# Side-chain substitutions in a minibinder against a Phytoactinopolyspora S9 family peptidase

The starting design is a helical minibinder of 90 residues, directed at an S9 family peptidase from Phytoactinopolyspora. The target sequence may represent a single domain of the enzyme.

Target: MPVLPPGLFRRWVHMQEEDTEDIRVYRPAEYPLPPARSRDGIEFRPDGTFVRWALGPVDAPVASDEQTWSGDSEDTLRLLGPDGGTDAVLRIADLTDDVLRLRPIQG

Starting design: SFKEMNDAIIKTITLISELIKKLPKKERKKFRKRLRKLVKASAKARRRTYEALEALGEEALEKEPSKEMIEIYKAAKELLKEVEEALKAQ

Co-folded model of the target and the binder:
């Protein structure tokens, strides 16, 4: 049974300034962030819930979307659409205490 | 375990979704509507189950599934059987 990395299960904020052509870069919600108009965030919950957050200008993130996610392997995540089909496949390219790097895979 | 049950439910939902694509278009819509309801009910059931165990963190994944999750799994298996029977009638 593949075991997902435990550090995955936290709130991540998109650091689009660090994105590459193939990699989306996320930092922990506590990470010192440069000023930006707004930032979106994601969270993989251990119960299989994937949450997309919008960071408001004043306080806590507001959940804007929820999907089901599943781990296909220790470095591959799958998001399910509302019809039960696969919406996205994401490879964990890097995961440390300070960064989550995801590579979307053309499914 | 909670994790094993949850994984089984998701796998079953995915399989149902793939099989529905093989049905005539007229039949797909009723099964898709039922599948969407099942996906929502599944998400709600696992969230409730996990919230009851949230203090355990990742240990919650090894605990027993709730009765609600077991019933969702049974419903998923029943829908799968119905889709398979509909395909066989083609």
């Amino acid at each position: 049974m593949p075991v997902l990395p435990p550090g995955l299960f936290r709130r991540w904020v998109h650091m689009q300034e660090e994105d590459t052509e193939d990699i989306r870069v996320y930092r922990p919600a506590e990470y010192p962030l440069p000023p930006a108009r707004s930032r979106d965030g994601i969270e993989f919950r251990p119960d299989g819930t994937f949450v997309r957050w919008a960071l408001g200008p004043v306080d806590a993130p507001v959940a804007s979307d929820e999907q089901t996610w599943s781990g296909d392997s220790e470095d591959t995540l799958r998001l399910l659409g509302p019809d039960g089909g696969t919406d996205a496949v994401l490879r964990i390219a890097d995961l440390t205490d300070d960064v989550l790097r995801l590579r979307p895979i053309q499914g | 375990s909670f994790k094993e049950m949850n994984d089984a439910i998701i796998k079953t939902i995915t399989l149902i979704s793939e099989l529905i694509k093989k049905l005539p278009k007229k039949e797909r819509k009723k099964f898709r509507k039922r599948l969407r309801k099942l996906v929502k009910a599944s998400a709600k059931a696992r969230r409730r189950t996990y919230e009851a165990l949230e203090a355990l963190g990742e240990e919650a994944l090894e605990k027993e599934p709730s009765k609600e999750m077991i019933e969702i799994y049974k419903a998923a298996k029943e829908l799968l059987k119905e889709v398979e029977e509909a395909l066989k009638a083609q």

All structures and binding effects described here are model predictions, and experiments could show otherwise.

The binder meets the target mainly through its first two helices. In helix 1, F2 and N6 engage the target loop at D47, I10 lies across target strand residues T68, S70 and L80, and I13 and S17 reach a second loop at G84 and G85. In helix 2, L35 and R36 rest against target D83, R46 and R47 bond to target T68 and E66 respectively, and Y50 covers target P46 and D47. Substitutions are always in the binder, and each variant is compared with the parent sequence, the best design up to that point.

## R36T

R36, in helix 2, lies against target D83. With threonine in its place, predicted binding is weaker, and the model finds no reliable placement for the binder. Threonine probably lacks the reach to meet this loop, and it removes a positive charge from beside an acidic residue. R36 stays.

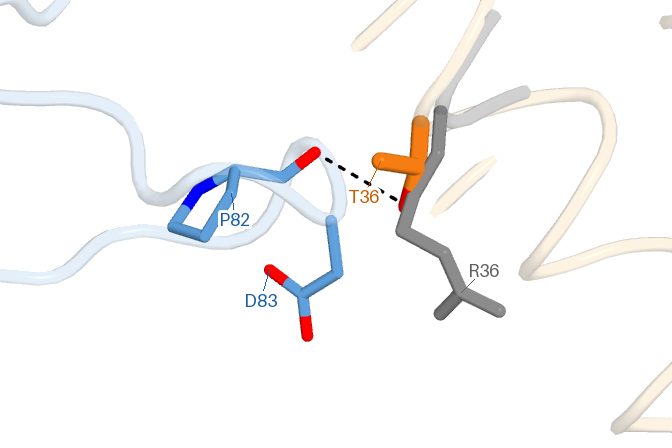
R36T near target P82 and D83, with the old side chain in gray, the new one in orange and target residues in blue. In every panel, a dashed line is a polar contact in that particular model; only those that persist from model to model count as bonds in the text.

## R46H+R47H

In helix 2, R46 hydrogen-bonds to target T68 and the D47 backbone and touches G48, while R47 forms a salt bridge with target E66. The double substitution weakens predicted binding and leaves the pose uncertain. Histidine is shorter than arginine and mostly neutral, so it plausibly replaces neither interaction, although the two effects cannot be separated. Both arginines are retained.

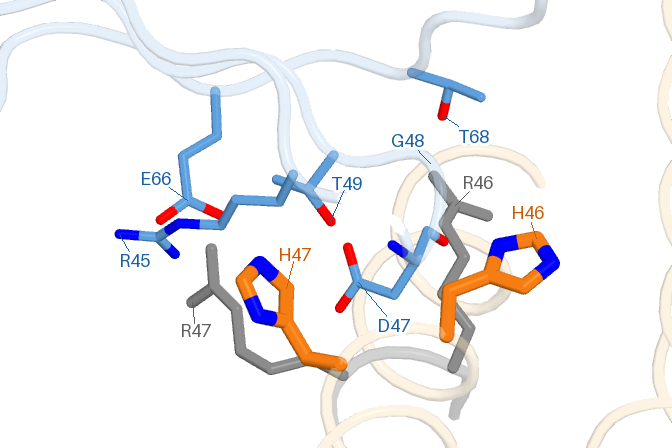
R46H+R47H with target D47, G48, T49, E66 and T68.

## L35K

L35 sits in helix 2 against target D83. Predicted binding is weaker for the lysine variant, which has no dependable docked structure. A positive charge near an aspartate looks attractive, but the long, flexible side chain may fit this spot poorly. The parent sequence is unchanged.

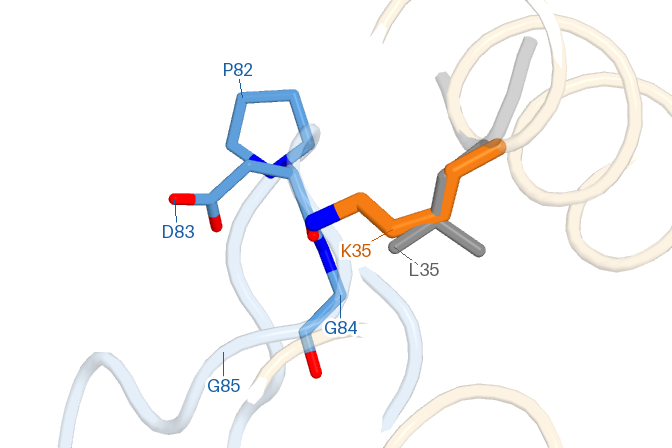
L35K, overlaid on the parent pose, beside the target loop from P82 to G85.

## R46T

This variant replaces R46, with its hydrogen bonds to target T68 and the D47 backbone, and leaves R47 intact. The result is weaker predicted binding, with no well-defined pose. Threonine can form hydrogen bonds, but it is probably too short to reach the partners of the arginine. The substitution is dropped.

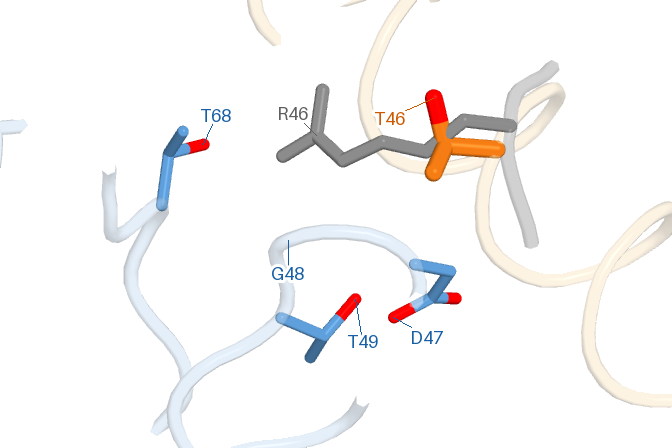
R46T, overlaid on the parent pose, with target D47, G48, T49 and T68.

## T14I

T14, in helix 1, only grazes target L80 and G84. Isoleucine here makes predicted binding much stronger. I14 settles against target L80 and R78, likely because a larger nonpolar side chain can cover the leucine and the aliphatic stem of the arginine.

The rest of the interface adjusts. Binder S17 gains a hydrogen bond to the target G84 backbone and R46 gains one to target T49, while I10 withdraws from target S70 and L80, and I13 loosens from G84. The variant becomes the parent sequence.

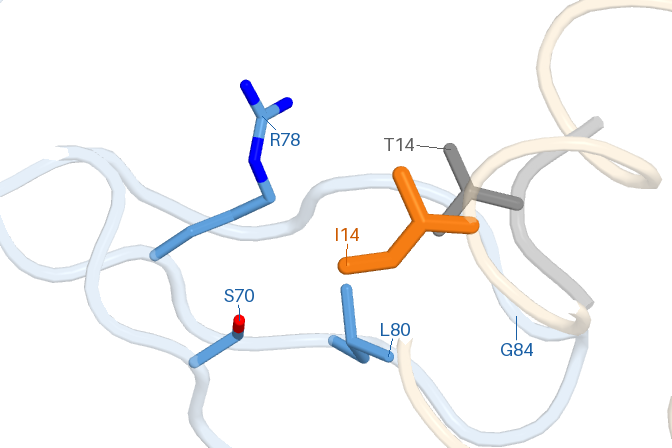
T14I with target S70, R78, L80 and G84.

## S17T

S17, further along helix 1, hydrogen-bonds to the backbone of target G84. Predicted binding is much weaker with threonine. T17 still touches G84, but the hydrogen bond is gone. The added methyl group may keep the hydroxyl from lining up with this close-lying, glycine-rich loop. Serine is kept.

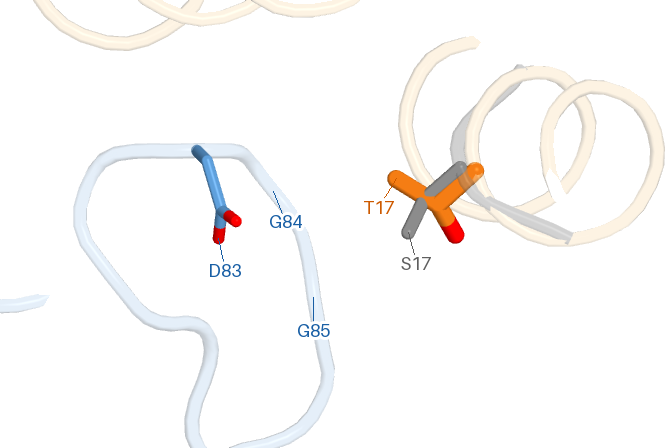
S17T next to target D83, G84 and G85.

## I72V

I72 lies in helix 4 and has no persistent contact with the target. Shortening it to valine gives stronger predicted binding. V72 is also away from the interface, and the only new contact is a hydrogen bond from binder R46 to the target G48 backbone. A small shift in helix packing is possible, but the contacts do not explain the gain. I72V is carried forward.

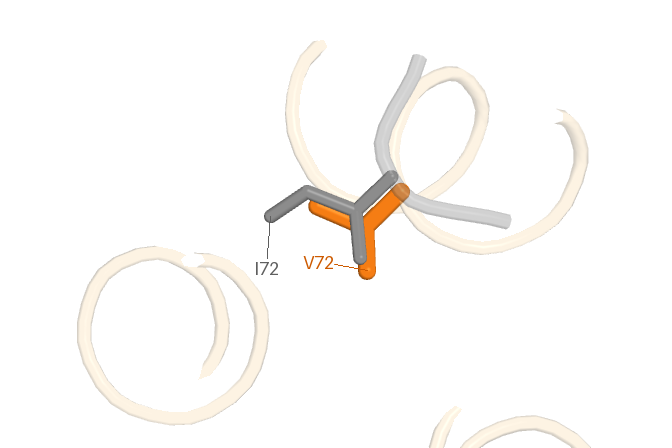
I72V, with no target residue near enough to be drawn.

## K3F+L35N

K3, in helix 1, brushes target M1, and L35 in helix 2 rests on target D83. Together, the substitutions strengthen predicted binding. F3 lies against target P46, and N35 hydrogen-bonds to the D83 backbone. Binder V39 also comes into contact with target P82, while R46 no longer rests against target D47.

Aromatic rings pair well with proline, and a short amide suits an exposed backbone, so either substitution could be responsible. Both enter the parent sequence.

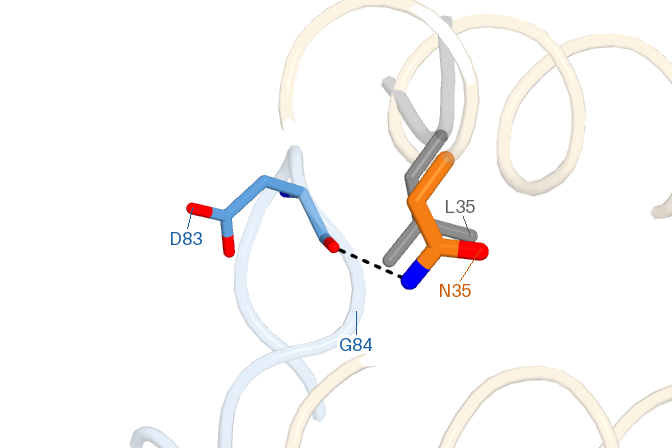
L35N with target D83 and G84.

## N35Y

N35 holds the target D83 backbone through a hydrogen bond. On replacement with tyrosine, predicted binding becomes much weaker and the binder cannot be placed with confidence. The amide is lost, and the ring may crowd the loop. Taken with the lysine result, this suggests that the position needs a compact side chain. N35 remains.

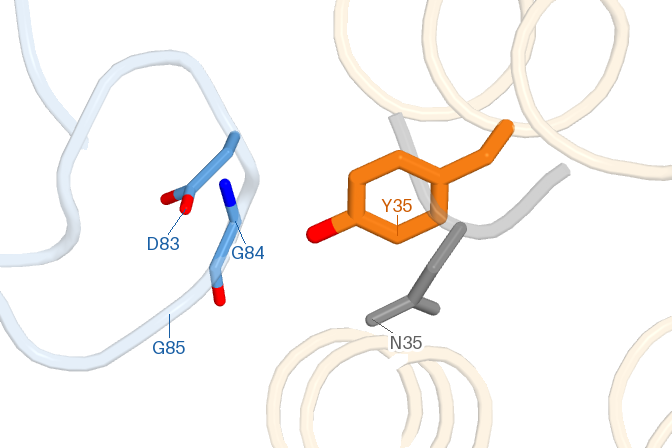
N35Y beside target D83, G84 and G85.

## K11H

K11, in helix 1, makes only marginal contact with target S70 and G71. The histidine variant shows weaker predicted binding. H11 just reaches S70, and binder R46 picks up target G48, but F3 leaves target P46 and N6 loses its hydrogen bond to the D47 backbone. These losses near the start of helix 1 may account for the result, though their link to position 11 is unclear. Lysine is retained.

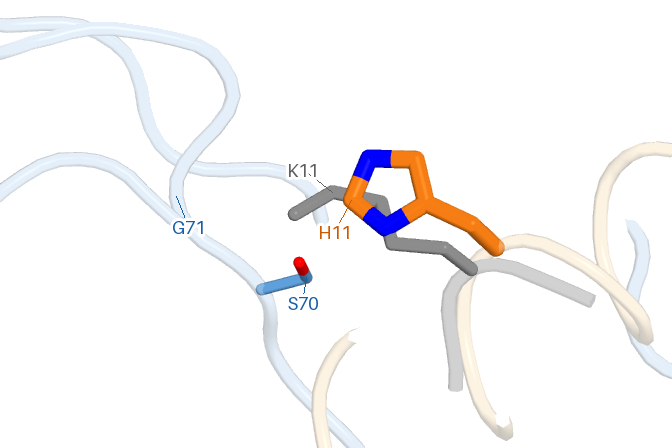
K11H with target S70 and G71.

## I13F

In the parent sequence, I13 of helix 1 lightly touches target L80 and G84. Predicted binding weakens with phenylalanine, whose ring makes no closer contact with either residue. Binder R46 gains contact with target D47 and G48, and R47 bonds to target T49, but F2, F3 and N6 all lose their hold on the target P46–D47 loop. The extra bulk may displace helix 1. The variant is set aside.

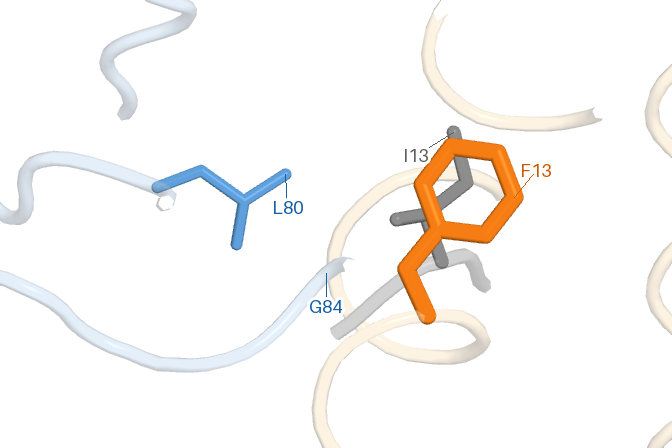
I13F near target L80 and G84.

## I13M+I14K

I13 skims target L80 and G84, and its neighbor I14 lies against R78 and L80. This pair of substitutions yields weaker predicted binding. M13 only grazes G84, while K14 loses L80 and brings a positive charge close to target R78. Binder F3 and N6 again leave the P46–D47 loop, and R36 leaves target P82, despite new contacts for I10 and R46.

Charge repulsion and lost nonpolar contact at position 14 are likely contributors, but the methionine may also matter. Both isoleucines stay.

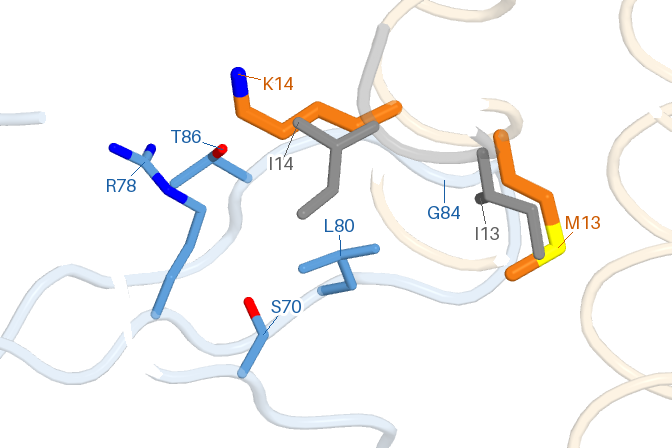
I13M+I14K with target S70, R78, L80, G84 and T86.

## F3N+R32P

F3 rests on target P46, and R32, in helix 2, is in slight contact with target D83. Predicted binding is weaker for the combination. N3 touches target M1 instead of P46, and P32 has no lasting target contact. Binder F2 loses target D47, while I13 moves against G84. Loss of the aromatic contact and distortion of the helix by proline are both plausible causes, and this variant cannot distinguish them. Neither substitution is kept.

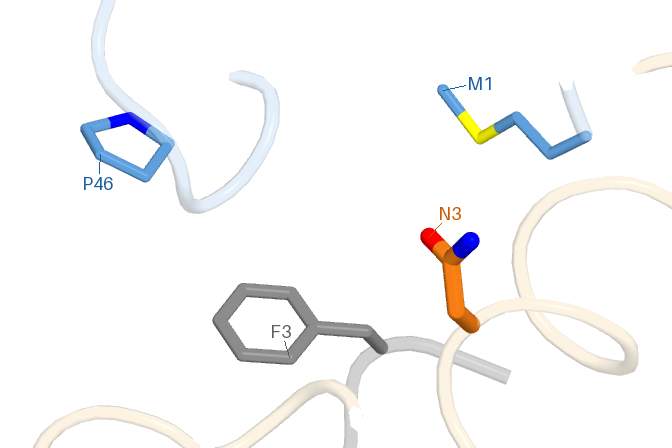
F3N with target M1 and P46.

## I13R

Here I13, at the edge of target L80 and G84, becomes arginine. The variant has much weaker predicted binding. R13 only brushes target T68, L80 and G84 and forms no salt bridge. Binder I10 regains target S70 and L80, and R46 meets G48, but F2, F3 and N6 lose their contacts with the P46–D47 loop. As with phenylalanine, a larger side chain seems to shift helix 1, and an unpaired charge may add to the cost. I13 is retained.

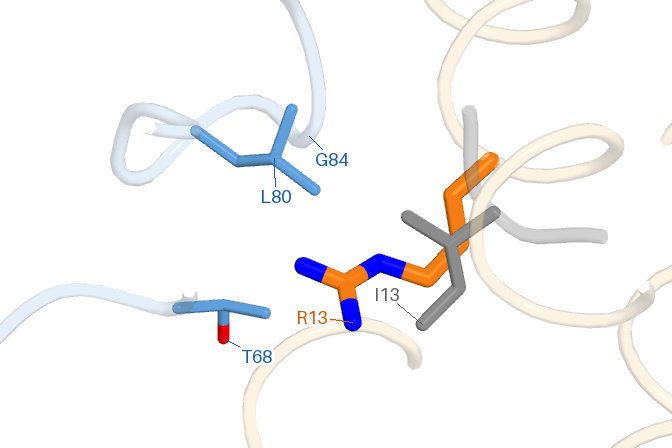
I13R with target T68, L80 and G84.

## I13F+R46N

I13 has its light contact with target L80 and G84, and R46 now hydrogen-bonds to target T49 and T68. Replacing both makes predicted binding much weaker, and no trustworthy pose emerges. Because I13F is unfavorable alone, the loss cannot be assigned entirely to position 46. The parent sequence stands.

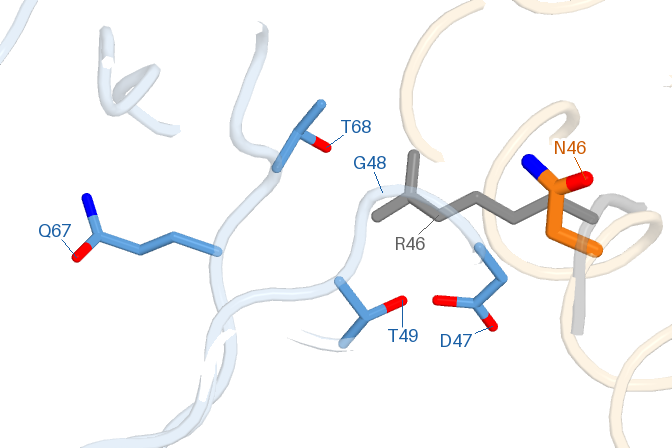
R46N in the double variant, overlaid on the parent pose, with target D47, G48, T49, Q67 and T68.

## R46N

The same replacement of R46, the partner of target T49 and T68, is now made with I13 intact. Predicted binding is weaker, by less than in the double variant. N46 reaches neither threonine and only grazes target D47. Binder Y50 gains a hydrogen bond to the target P46 backbone and I13 meets G84, but F2, F3 and N6 lose their loop contacts.

Like threonine and histidine, asparagine appears too short for this position, and the larger loss with I13F suggests that the two costs accumulate. R46 is kept.

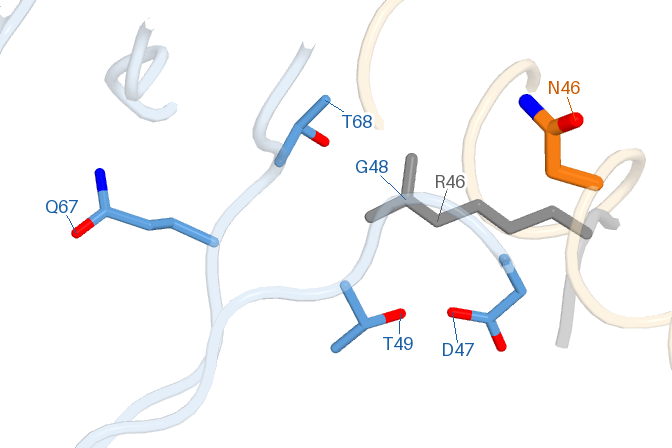
R46N with target D47, G48, T49, Q67 and T68.

## S17R

In the current parent sequence, S17 touches target G84 and hydrogen-bonds to the G85 backbone. Arginine weakens predicted binding. R17 extends along target D83, G84 and G85 and forms a salt bridge with D83, but the backbone hydrogen bond is lost. Binder I14 also leaves target R78, and F3 and N6 leave the P46–D47 loop, while I10 and R46 gain contacts. With the threonine result, this suggests that the close fit of serine is worth more than a new charge pair. S17 remains.

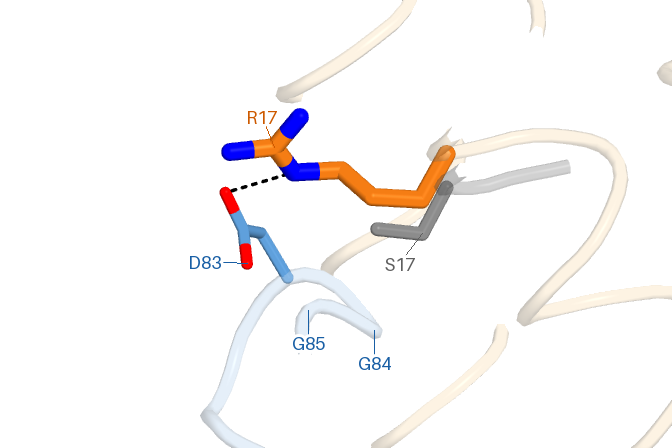
S17R with target D83, G84 and G85.

## The final design

The best design carries K3F+T14I+L35N+I72V. Its predicted binding is much stronger than that of the starting design, and its interface is modelled with confidence.

Final design: SFFEMNDAIIKTIILISELIKKLPKKERKKFRKRNRKLVKASAKARRRTYEALEALGEEALEKEPSKEMIEVYKAAKELLKEVEEALKAQ

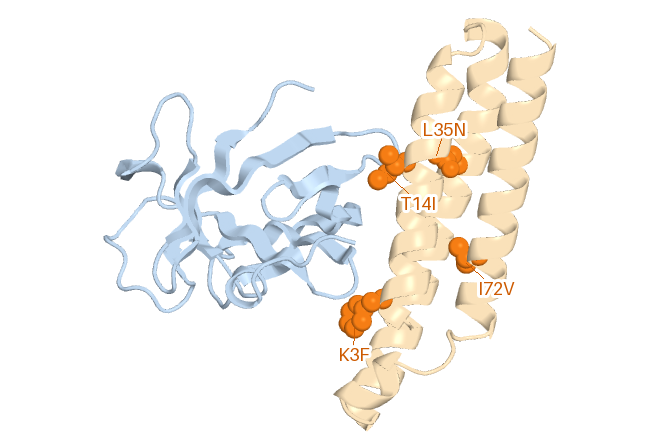
The final complex, with the target in pale blue, the binder in pale orange and the substituted side chains as orange spheres.

## What the predictions favor

On the target strands, the predictions favor a nonpolar side chain at binder position 14, where isoleucine covers target R78 and L80, with I10 alongside on target T68. They also favor the reach of arginine at position 46 for hydrogen bonds to target T49 and T68. R47 supplies a salt bridge to target E66, although it is never replaced alone.

At the target loop from P82 to G85, compact polar residues that bond to the backbone are preferred: serine at binder position 17 and asparagine at 35, with R36 resting on target P82 and D83. The target P46–D47 loop is held by the aromatic binder residues F2, F3 and Y50 and by a hydrogen bond from N6. The benefits of F3 and N35 are established only as a pair, and that of V72 is unexplained.

The predictions disfavor shorter side chains at binder positions 36 and 46, larger ones at 13, 17 and 35, and probably a positive charge facing target R78. Lightly engaged positions such as 11 and 13 are not free to vary, since substitutions there coincide with lost contacts at the start of helix 1.